Scientist: What surface does this nanobody cover on its target, the bacterial nucleoid-associated protein Mal48_38710?

The target is: MFKGLSNLASLMANAGELKAKAAEVKDRIAAVRVEGSSGGGMVKVDASGDHRILSITIEETLLVSNDKEMLEDLILAATNQALDLAKKAAASEMTELAGGLGIPGLEDAISKFGASDSPM

The starting binder is: QVQLVESGGGMVQPGGSLRLSCAASGFTFSKYNMSWVRRAPGKGPEWVSYISAKKGSTLYADSVKGRFTISRDNAKNTLYLQMNSLKPEDTALYYCARGFFGVPEENYWGQGTQVTVSS

Co-folded model of the target and the binder:
């Protein structure tokens, strides 16, 4: 009640800490690496937690089969699996961060910050 | 409308055999790659086998290689799965699907046929 200026300074300091934590989470998510596969490993796809496809590996025996439809299906399946795994791994990073923050007053500070601004 | 109707399931003892069928209608069956997928109790879907439309190339999950054989009859619009040397781990609801297991809303599945392998 008497701490209007103190509350603003605390909110700005907490906002800086939240920005640093958000950057850390973003970096951890981007560093996540997952591998999708299909056809017993004949196609493997590597993806990042921020949904970038990083590599596709195709076994030579699949190429010499000369079956374009099978190749396309296997690539599709491995890619979708990689994207699903990346989504799950990124969600796990966000959950770990939320559980590990333990910052007293974080929700209250965010609520006060929103109350001092126009609705967003 | 696309329809896939599985049949041929049942109860068998370990070591037994079953042949599953999948009757297809509502699309040009001969142009689509086909798969068998199974769902064991309390588990998500597991891809079992695949057959391509043009060349008839086949693939199998490691858990069924050498025991299961996928085939198709384009004249009858029917997909088959011959299952030999059945194990309790093969107990599941078996579905046929177009293509590989991937995007659920574009992979039409039938109601499935139950395979139970037990004592």
């Amino acid at each position: 009640m008497f701490k209007g200026l103190s509350n603003l300074a605390s909110l700005m300091a907490n906002a800086g800490e939240l920005k640093a934590k958000a950057a850390e989470v973003k970096d951890r998510i981007a560093a996540v690496r997952v591998e999708g596969s299909s056809g017993g490993g004949m196609v493997k796809v590597d993806a990042s937690g921020d949904h970038r496809i990083l590599s596709i590996t195709i076994e030579e025996t699949l190429l010499v089969s000369n079956d374009k439809e099978m190749l396309e299906d296997l690539i599709l399946a491995a890619t979708n699996q990689a994207l699903d795994l990346a989504k799950k791994a990124a969600a796990s990073e966000m959950t770990e961060l939320a559980g590990g923050l333990g910052i007293p007053g974080l929700e209250d500070a965010i609520s006060k910050f929103g109350a001092s601004d126009s609705p967003m | 409308q696309v329809q896939l109707v599985e049949s041929g399931g049942g109860m068998v003892q370990p070591g037994g055999s079953l042949r599953l069928s999948c009757a297809a209608s509502g699309f040009t069956f001969s142009k689509y790659n086909m798969s068998w997928v199974r769902r064991a109790p309390g588990k998500g879907p597991e891809w079992v086998s695949y057959i391509s439309a043009k060349k008839g190339s086949t693939l199998y999950a490691d858990s069924v290689k050498g025991r299961f054989t996928i085939s198709r009859d384009n004249a009858k619009n029917t997909l088959y799965l011959q299952m030999n040397s059945l194990k309790p781990e093969d107990t599941a609801l078996y579905y046929c699907a177009r293509g590989f297991f991937g995007v659920p809303e574009e992979n039409y599945w039938g109601q499935g046929t139950q395979v139970t392998v037990s004592s």

Colleague: Mostly a helix, where acidic E69 and D73 lie beside nonpolar M70, L74 and A77, plus a loop carrying N66 and D67. All structures and outcomes here are computed, with no experiment behind them. Numbering is sequential along each chain, not an antibody scheme, and each trial mutates the incumbent, the best design so far.

Scientist: In CDR2, K54 packs against target E69 and makes a backbone hydrogen bond to it. In CDR3, F100 touches target D73, L74 and A77. Does K54R+F100P weaken binding?

Colleague: No, it is predicted to strengthen it, and becomes the incumbent. The pose shifts, R54 keeps only the packing, and P100 touches target D73 and A77. Proline may stiffen the loop, but neither mutation is isolated.

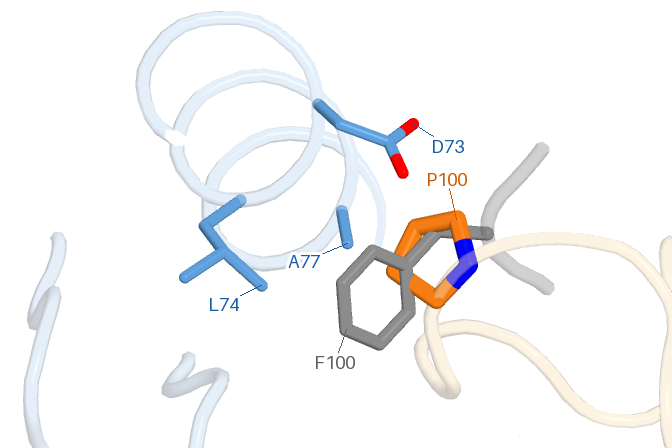
F100P, with the old side chain gray, the new one orange, and target D73, L74 and A77 blue. Only one of the repeated predictions is pictured each time, with dashes for its possible hydrogen bonds; the description keeps to bonds found in a majority of the models.

Scientist: P100 rests on target D73 and A77, and CDR3's V103 on target N80. What happens with P100E+V103T?

Colleague: Predicted binding drops sharply, and no reliable pose emerges. Glutamate probably repels target D73.

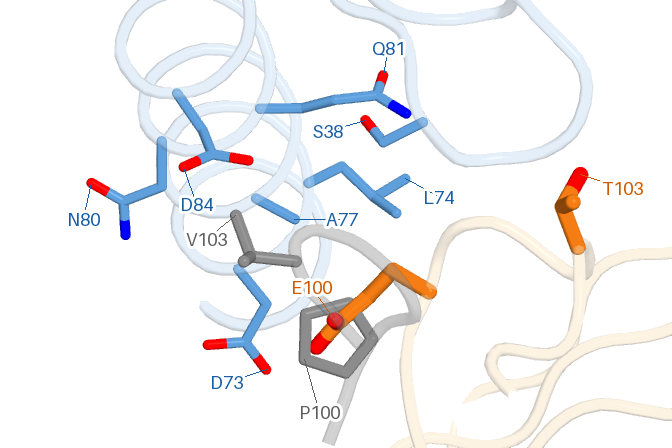
P100E+V103T with target D73, A77 and N80.

Scientist: In CDR2, S57 hydrogen-bonds to target D67, and both S57 and L59 touch target M70. Is S57K+L59I predicted to be better?

Colleague: No, far worse, with no dependable pose. Lysine may be too long for serine's niche, though branched isoleucine could also fit poorly.

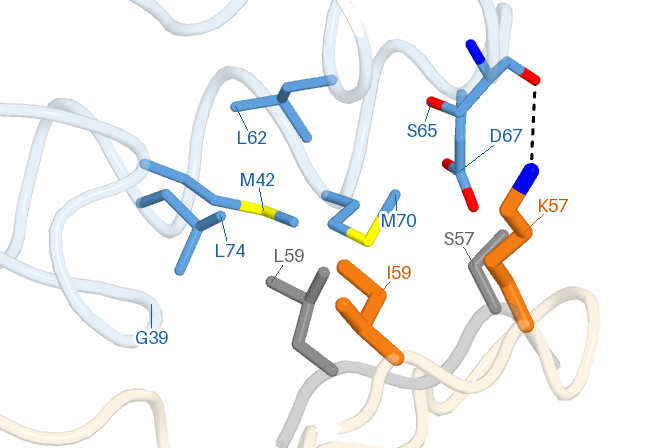
S57K+L59I with target D67, M70 and L74.

Scientist: R54 leans on target E69, while CDR3's E105 has no steady partner. Does R54K+E105P make the binder less effective?

Colleague: No, predicted binding is about equal, so the incumbent stays. K54 regains the backbone bond and P105 makes no lasting contact, suggesting tolerant positions.

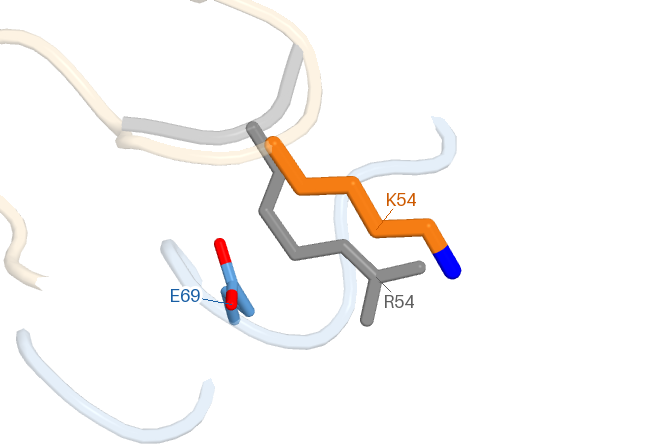
R54K beside target E69.

Scientist: With V103 against target N80 and E105 free, what does V103T+E105D do?

Colleague: Binding likely goes down. Neither new residue holds a target contact, so losing valine's packing may be the cost.

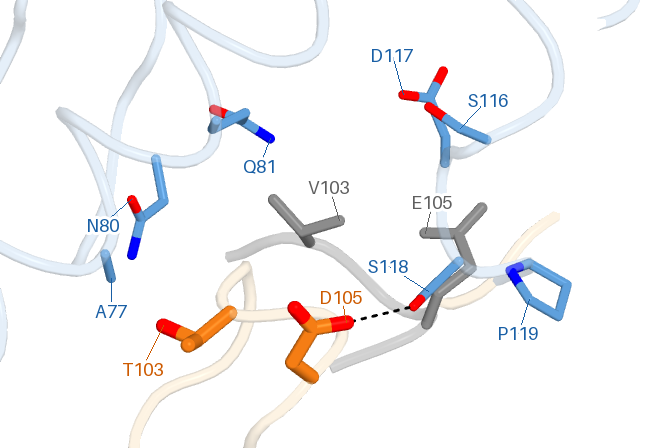
V103T+E105D with target N80, Q81 and S116.

Scientist: CDR2's Y50 lies against target M70 and D73, hydrogen-bonding to the latter. CDR3's F101 grazes target A77. Is Y50I+F101Y the better binder?

Colleague: No, it is predicted worse. I50 touches only target M70, and Y101 remains marginal. Isoleucine has no hydroxyl to offer target D73, which plausibly matters.

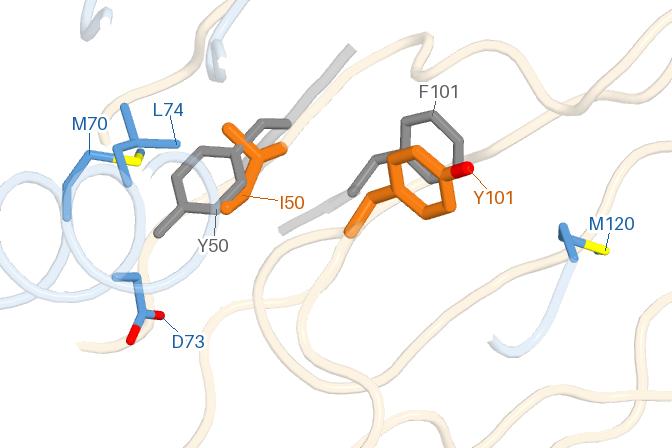
Y50I+F101Y with target M70, D73 and L74.

Scientist: Y50 holds target M70 and D73, while CDR2's K55 touches target N66 and D67 and bonds to N66's backbone. Does Y50L+K55R weaken binding?

Colleague: Yes, greatly, in the prediction. The pose shifts, L50 loses target D73, and R55 keeps its bond but stops packing against target N66. Again, an aliphatic residue seems a poor substitute for tyrosine.

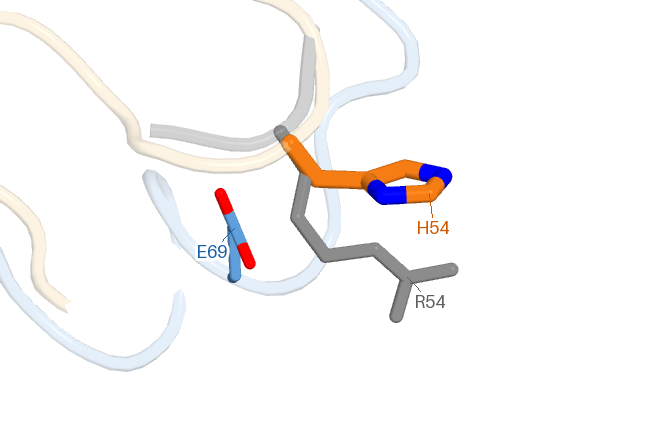
K55R's neighbouring mutation is not drawn here; this view shows R54H beside target E69.

Scientist: That skips a trial, which comes just before Y50L+K55R and starts from the same incumbent. With R54 against target E69 and E105 free, what happens with R54H+E105I?

Colleague: Binding likely stays put, and the incumbent stays. H54 bonds to target E69 through its backbone, which probably needs no particular side chain, and I105 finds no partner. That contrasts with the large predicted loss for Y50L+K55R.

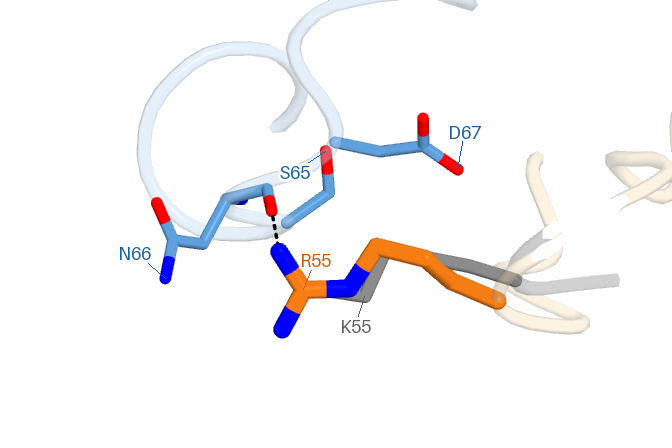
K55R with target S65, N66 and D67.

Scientist: Y50 bonds to target D73, and CDR2's S52 to target D67. Is Y50W+S52Y predicted to be better?

Colleague: No, worse. In a shifted pose, Y52 bonds to target D73, W50 has no steady contact, and CDR1's N33 switches from target D73 to E69. The two large rings may crowd each other.

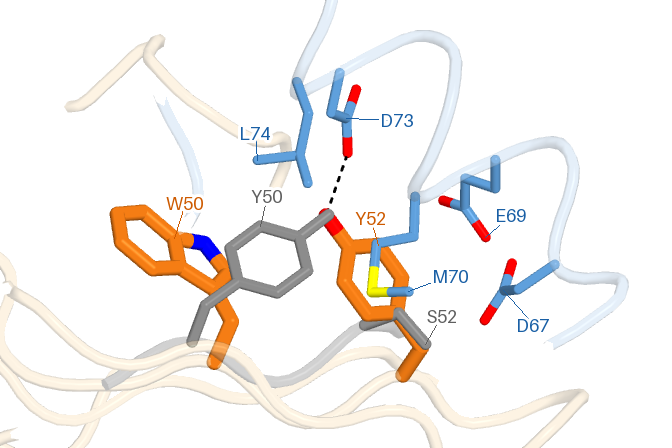
Y50W+S52Y with target D67, E69, M70 and D73.

Scientist: N33 hydrogen-bonds to target D73, and R54 touches target E69. Does N33S+R54K make the binder less effective?

Colleague: No, it is predicted more effective and becomes the incumbent. S33 keeps the bond, while the backbones of binder A53 and K54 both bond to target E69. The shorter serine may let CDR2 settle closer, though it is not changed alone.

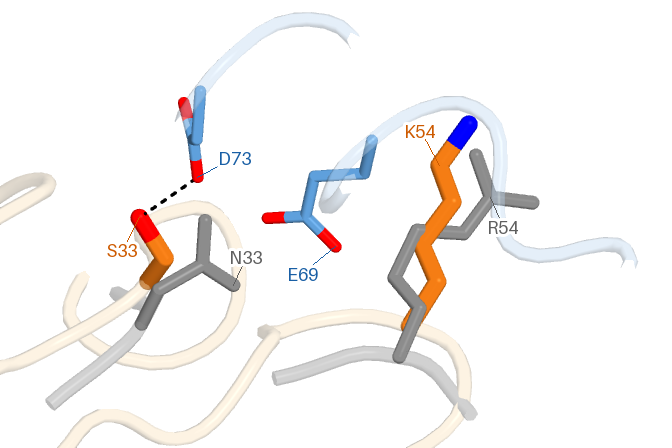
N33S+R54K with target E69 and D73.

Scientist: S33 now bonds to target D73, and E105 is still free. What happens with S33N+E105R?

Colleague: Binding likely falls. K54 and R105 gain salt bridges to target E69 and D117 respectively, but both backbone bonds to E69 disappear. That supports the idea that serine helps seat CDR2.

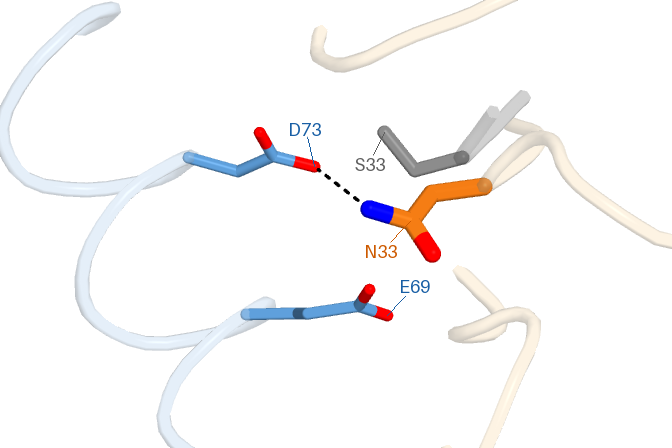
S33N with target E69 and D73.

Scientist: S33 and P100 both meet target D73, and P100 also touches target A77. Is S33N+P100E better?

Colleague: No, it is predicted far worse, without a credible pose. An acid near target D73 is again the suspect.

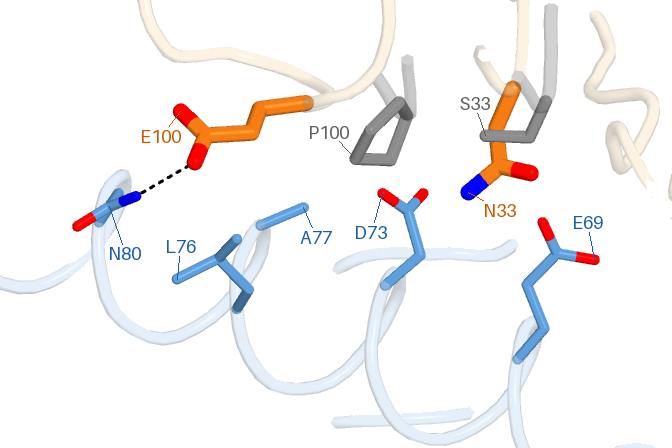
S33N+P100E with target E69, D73 and A77.

Scientist: S33 bonds to target D73, and F101 skims target A77. Does S33L+F101N weaken binding?

Colleague: Yes, the predicted loss is large. The pose shifts, L33 presses on target M70 and D73, and N101 only brushes target M120. Neither L33 nor Y50 bonds to target D73, perhaps leaving its charge covered but poorly paired.

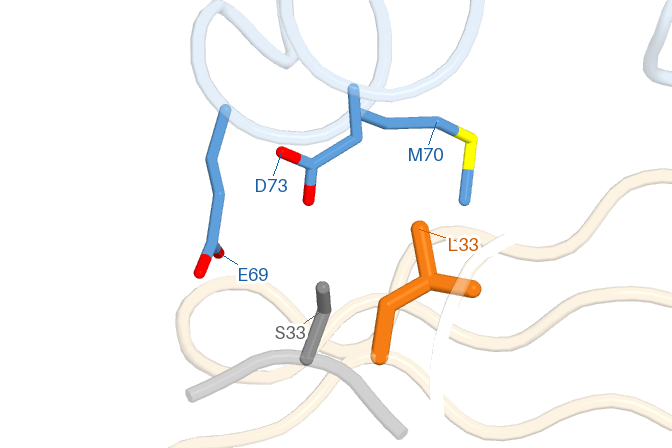
S33L with target E69, M70 and D73.

Scientist: S52 bonds to target D67, and A53's backbone to target E69. What does S52Y+A53Y do?

Colleague: Binding likely falls steeply. Y52 lies across target E69, M70 and D73, while Y53 hardly makes contact. The pose shifts, and K54 and K55 lose their hydrogen bonds, suggesting that bulk displaces CDR2.

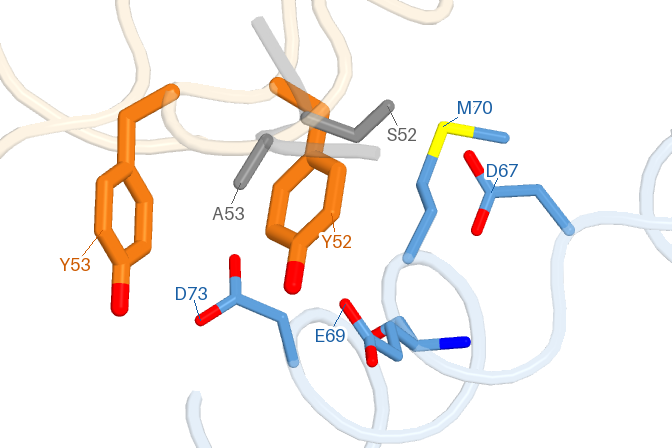
S52Y+A53Y with target D67, E69, M70 and D73.

Scientist: S52 bonds to target D67, and P100 sits on target D73 and A77. Is S52R+P100E predicted to be better?

Colleague: No, far worse. R52 forms salt bridges with target E69 and D73, but the pose shifts, the backbone bonds to E69 vanish, and E100 sits near D73's like charge. Those costs apparently outweigh the bridges.

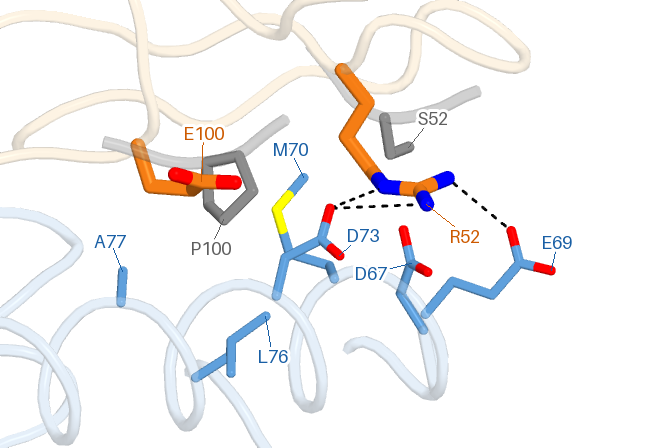
S52R+P100E with target D67, E69, D73 and A77.

Scientist: S57 nestles against target D67 and M70, and P100 against target D73 and A77. Does S57Y+P100R make the binder less effective?

Colleague: Yes, much less by prediction, with no trustworthy pose. Arginine should complement the acidic surface, so size at either position is a likelier problem than charge.

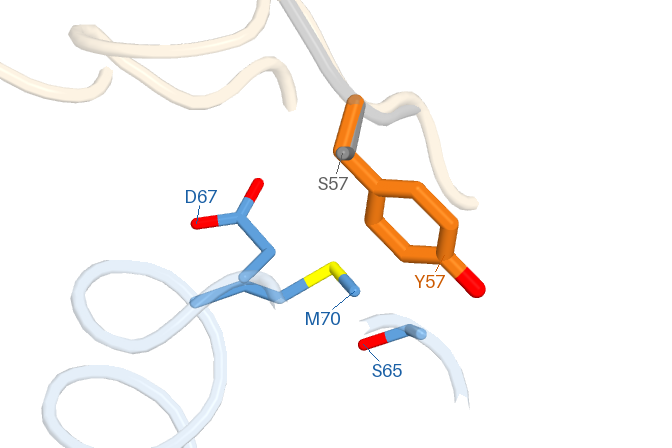
S57Y laid onto the incumbent's pose, with target S65, D67 and M70.

Scientist: F101 and V103 only brush target A77 and N80, respectively. What happens with F101Y+V103T?

Colleague: Binding likely goes up, making this the incumbent. Y101 grazes target S38 and A77, T103 packs against target Q81 and D84, and binder G102 gains a backbone bond to Q81. Both mutations appear in earlier losing pairs, so the benefit probably depends on their combination or on the surrounding sequence.

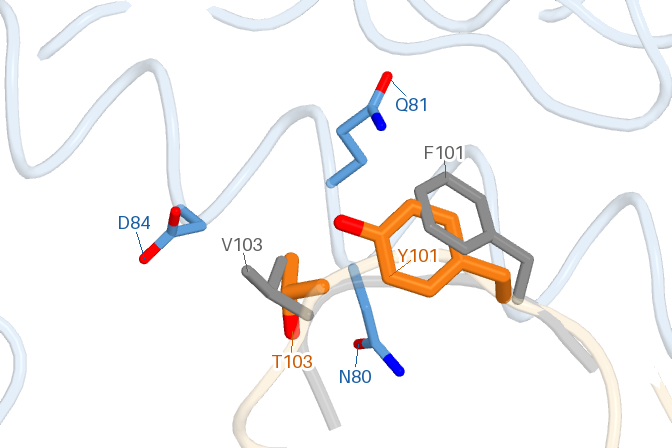
F101Y+V103T with target N80, Q81 and D84.

Scientist: CDR1's K31 just reaches target E69, and L59 rests on target M70 and L74. Is K31Y+L59W the better binder?

Colleague: No, it is predicted worse. Y31 has no steady contact, and W59 meets target M42 and M70. The pose shifts and S52, A53 and K55 lose hydrogen bonds, perhaps because tryptophan pries CDR2 away.

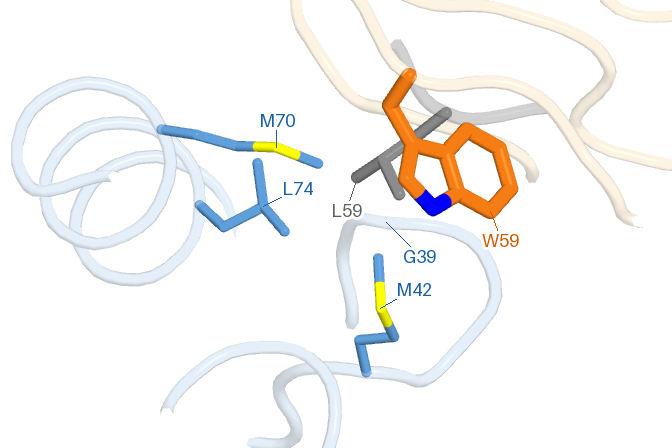
L59W with target M42, M70 and L74.

Scientist: Which design ranks best overall?

Colleague: The one carrying N33S+F100P+F101Y+V103T, with position 54 back to lysine. It is predicted to bind far better than the start, with a confidently modelled interface.

Its sequence is: QVQLVESGGGMVQPGGSLRLSCAASGFTFSKYSMSWVRRAPGKGPEWVSYISAKKGSTLYADSVKGRFTISRDNAKNTLYLQMNSLKPEDTALYYCARGPYGTPEENYWGQGTQVTVSS

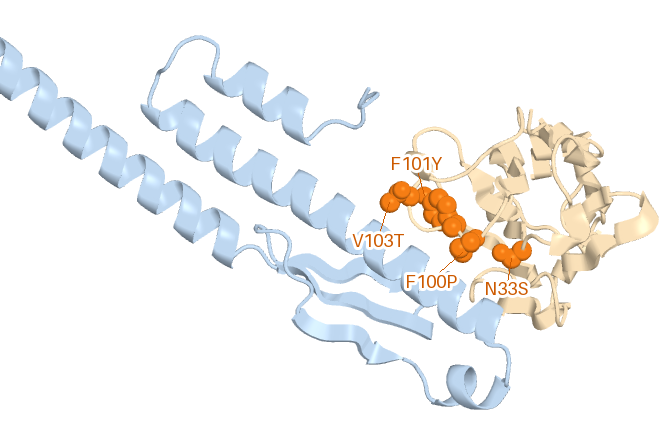
The final complex, with the target pale blue, the binder pale orange, and side chains that differ from the start as orange spheres.

Scientist: What does this target want from a binder?

Colleague: The predictions favor neutral hydrogen-bond donors against its acids: binder S33 and Y50 for target D73, S52 and S57 for target D67, and the backbone at 53 and 54 for target E69. Binder K55 holds target N66, while Y50 and L59 cover target M70. In CDR3 they favor compact proline at 100 and, in this setting, Y101 with T103, which reaches target Q81 and D84. Binder positions 54 and 105 appear more forgiving.

They disfavor an acid at 100, aliphatic replacements at 33 or 50, and extra bulk at 52, 53, 57 or 59, though paired mutations leave individual blame uncertain. New salt bridges do not rescue predicted binding when CDR2's backbone bonds are lost.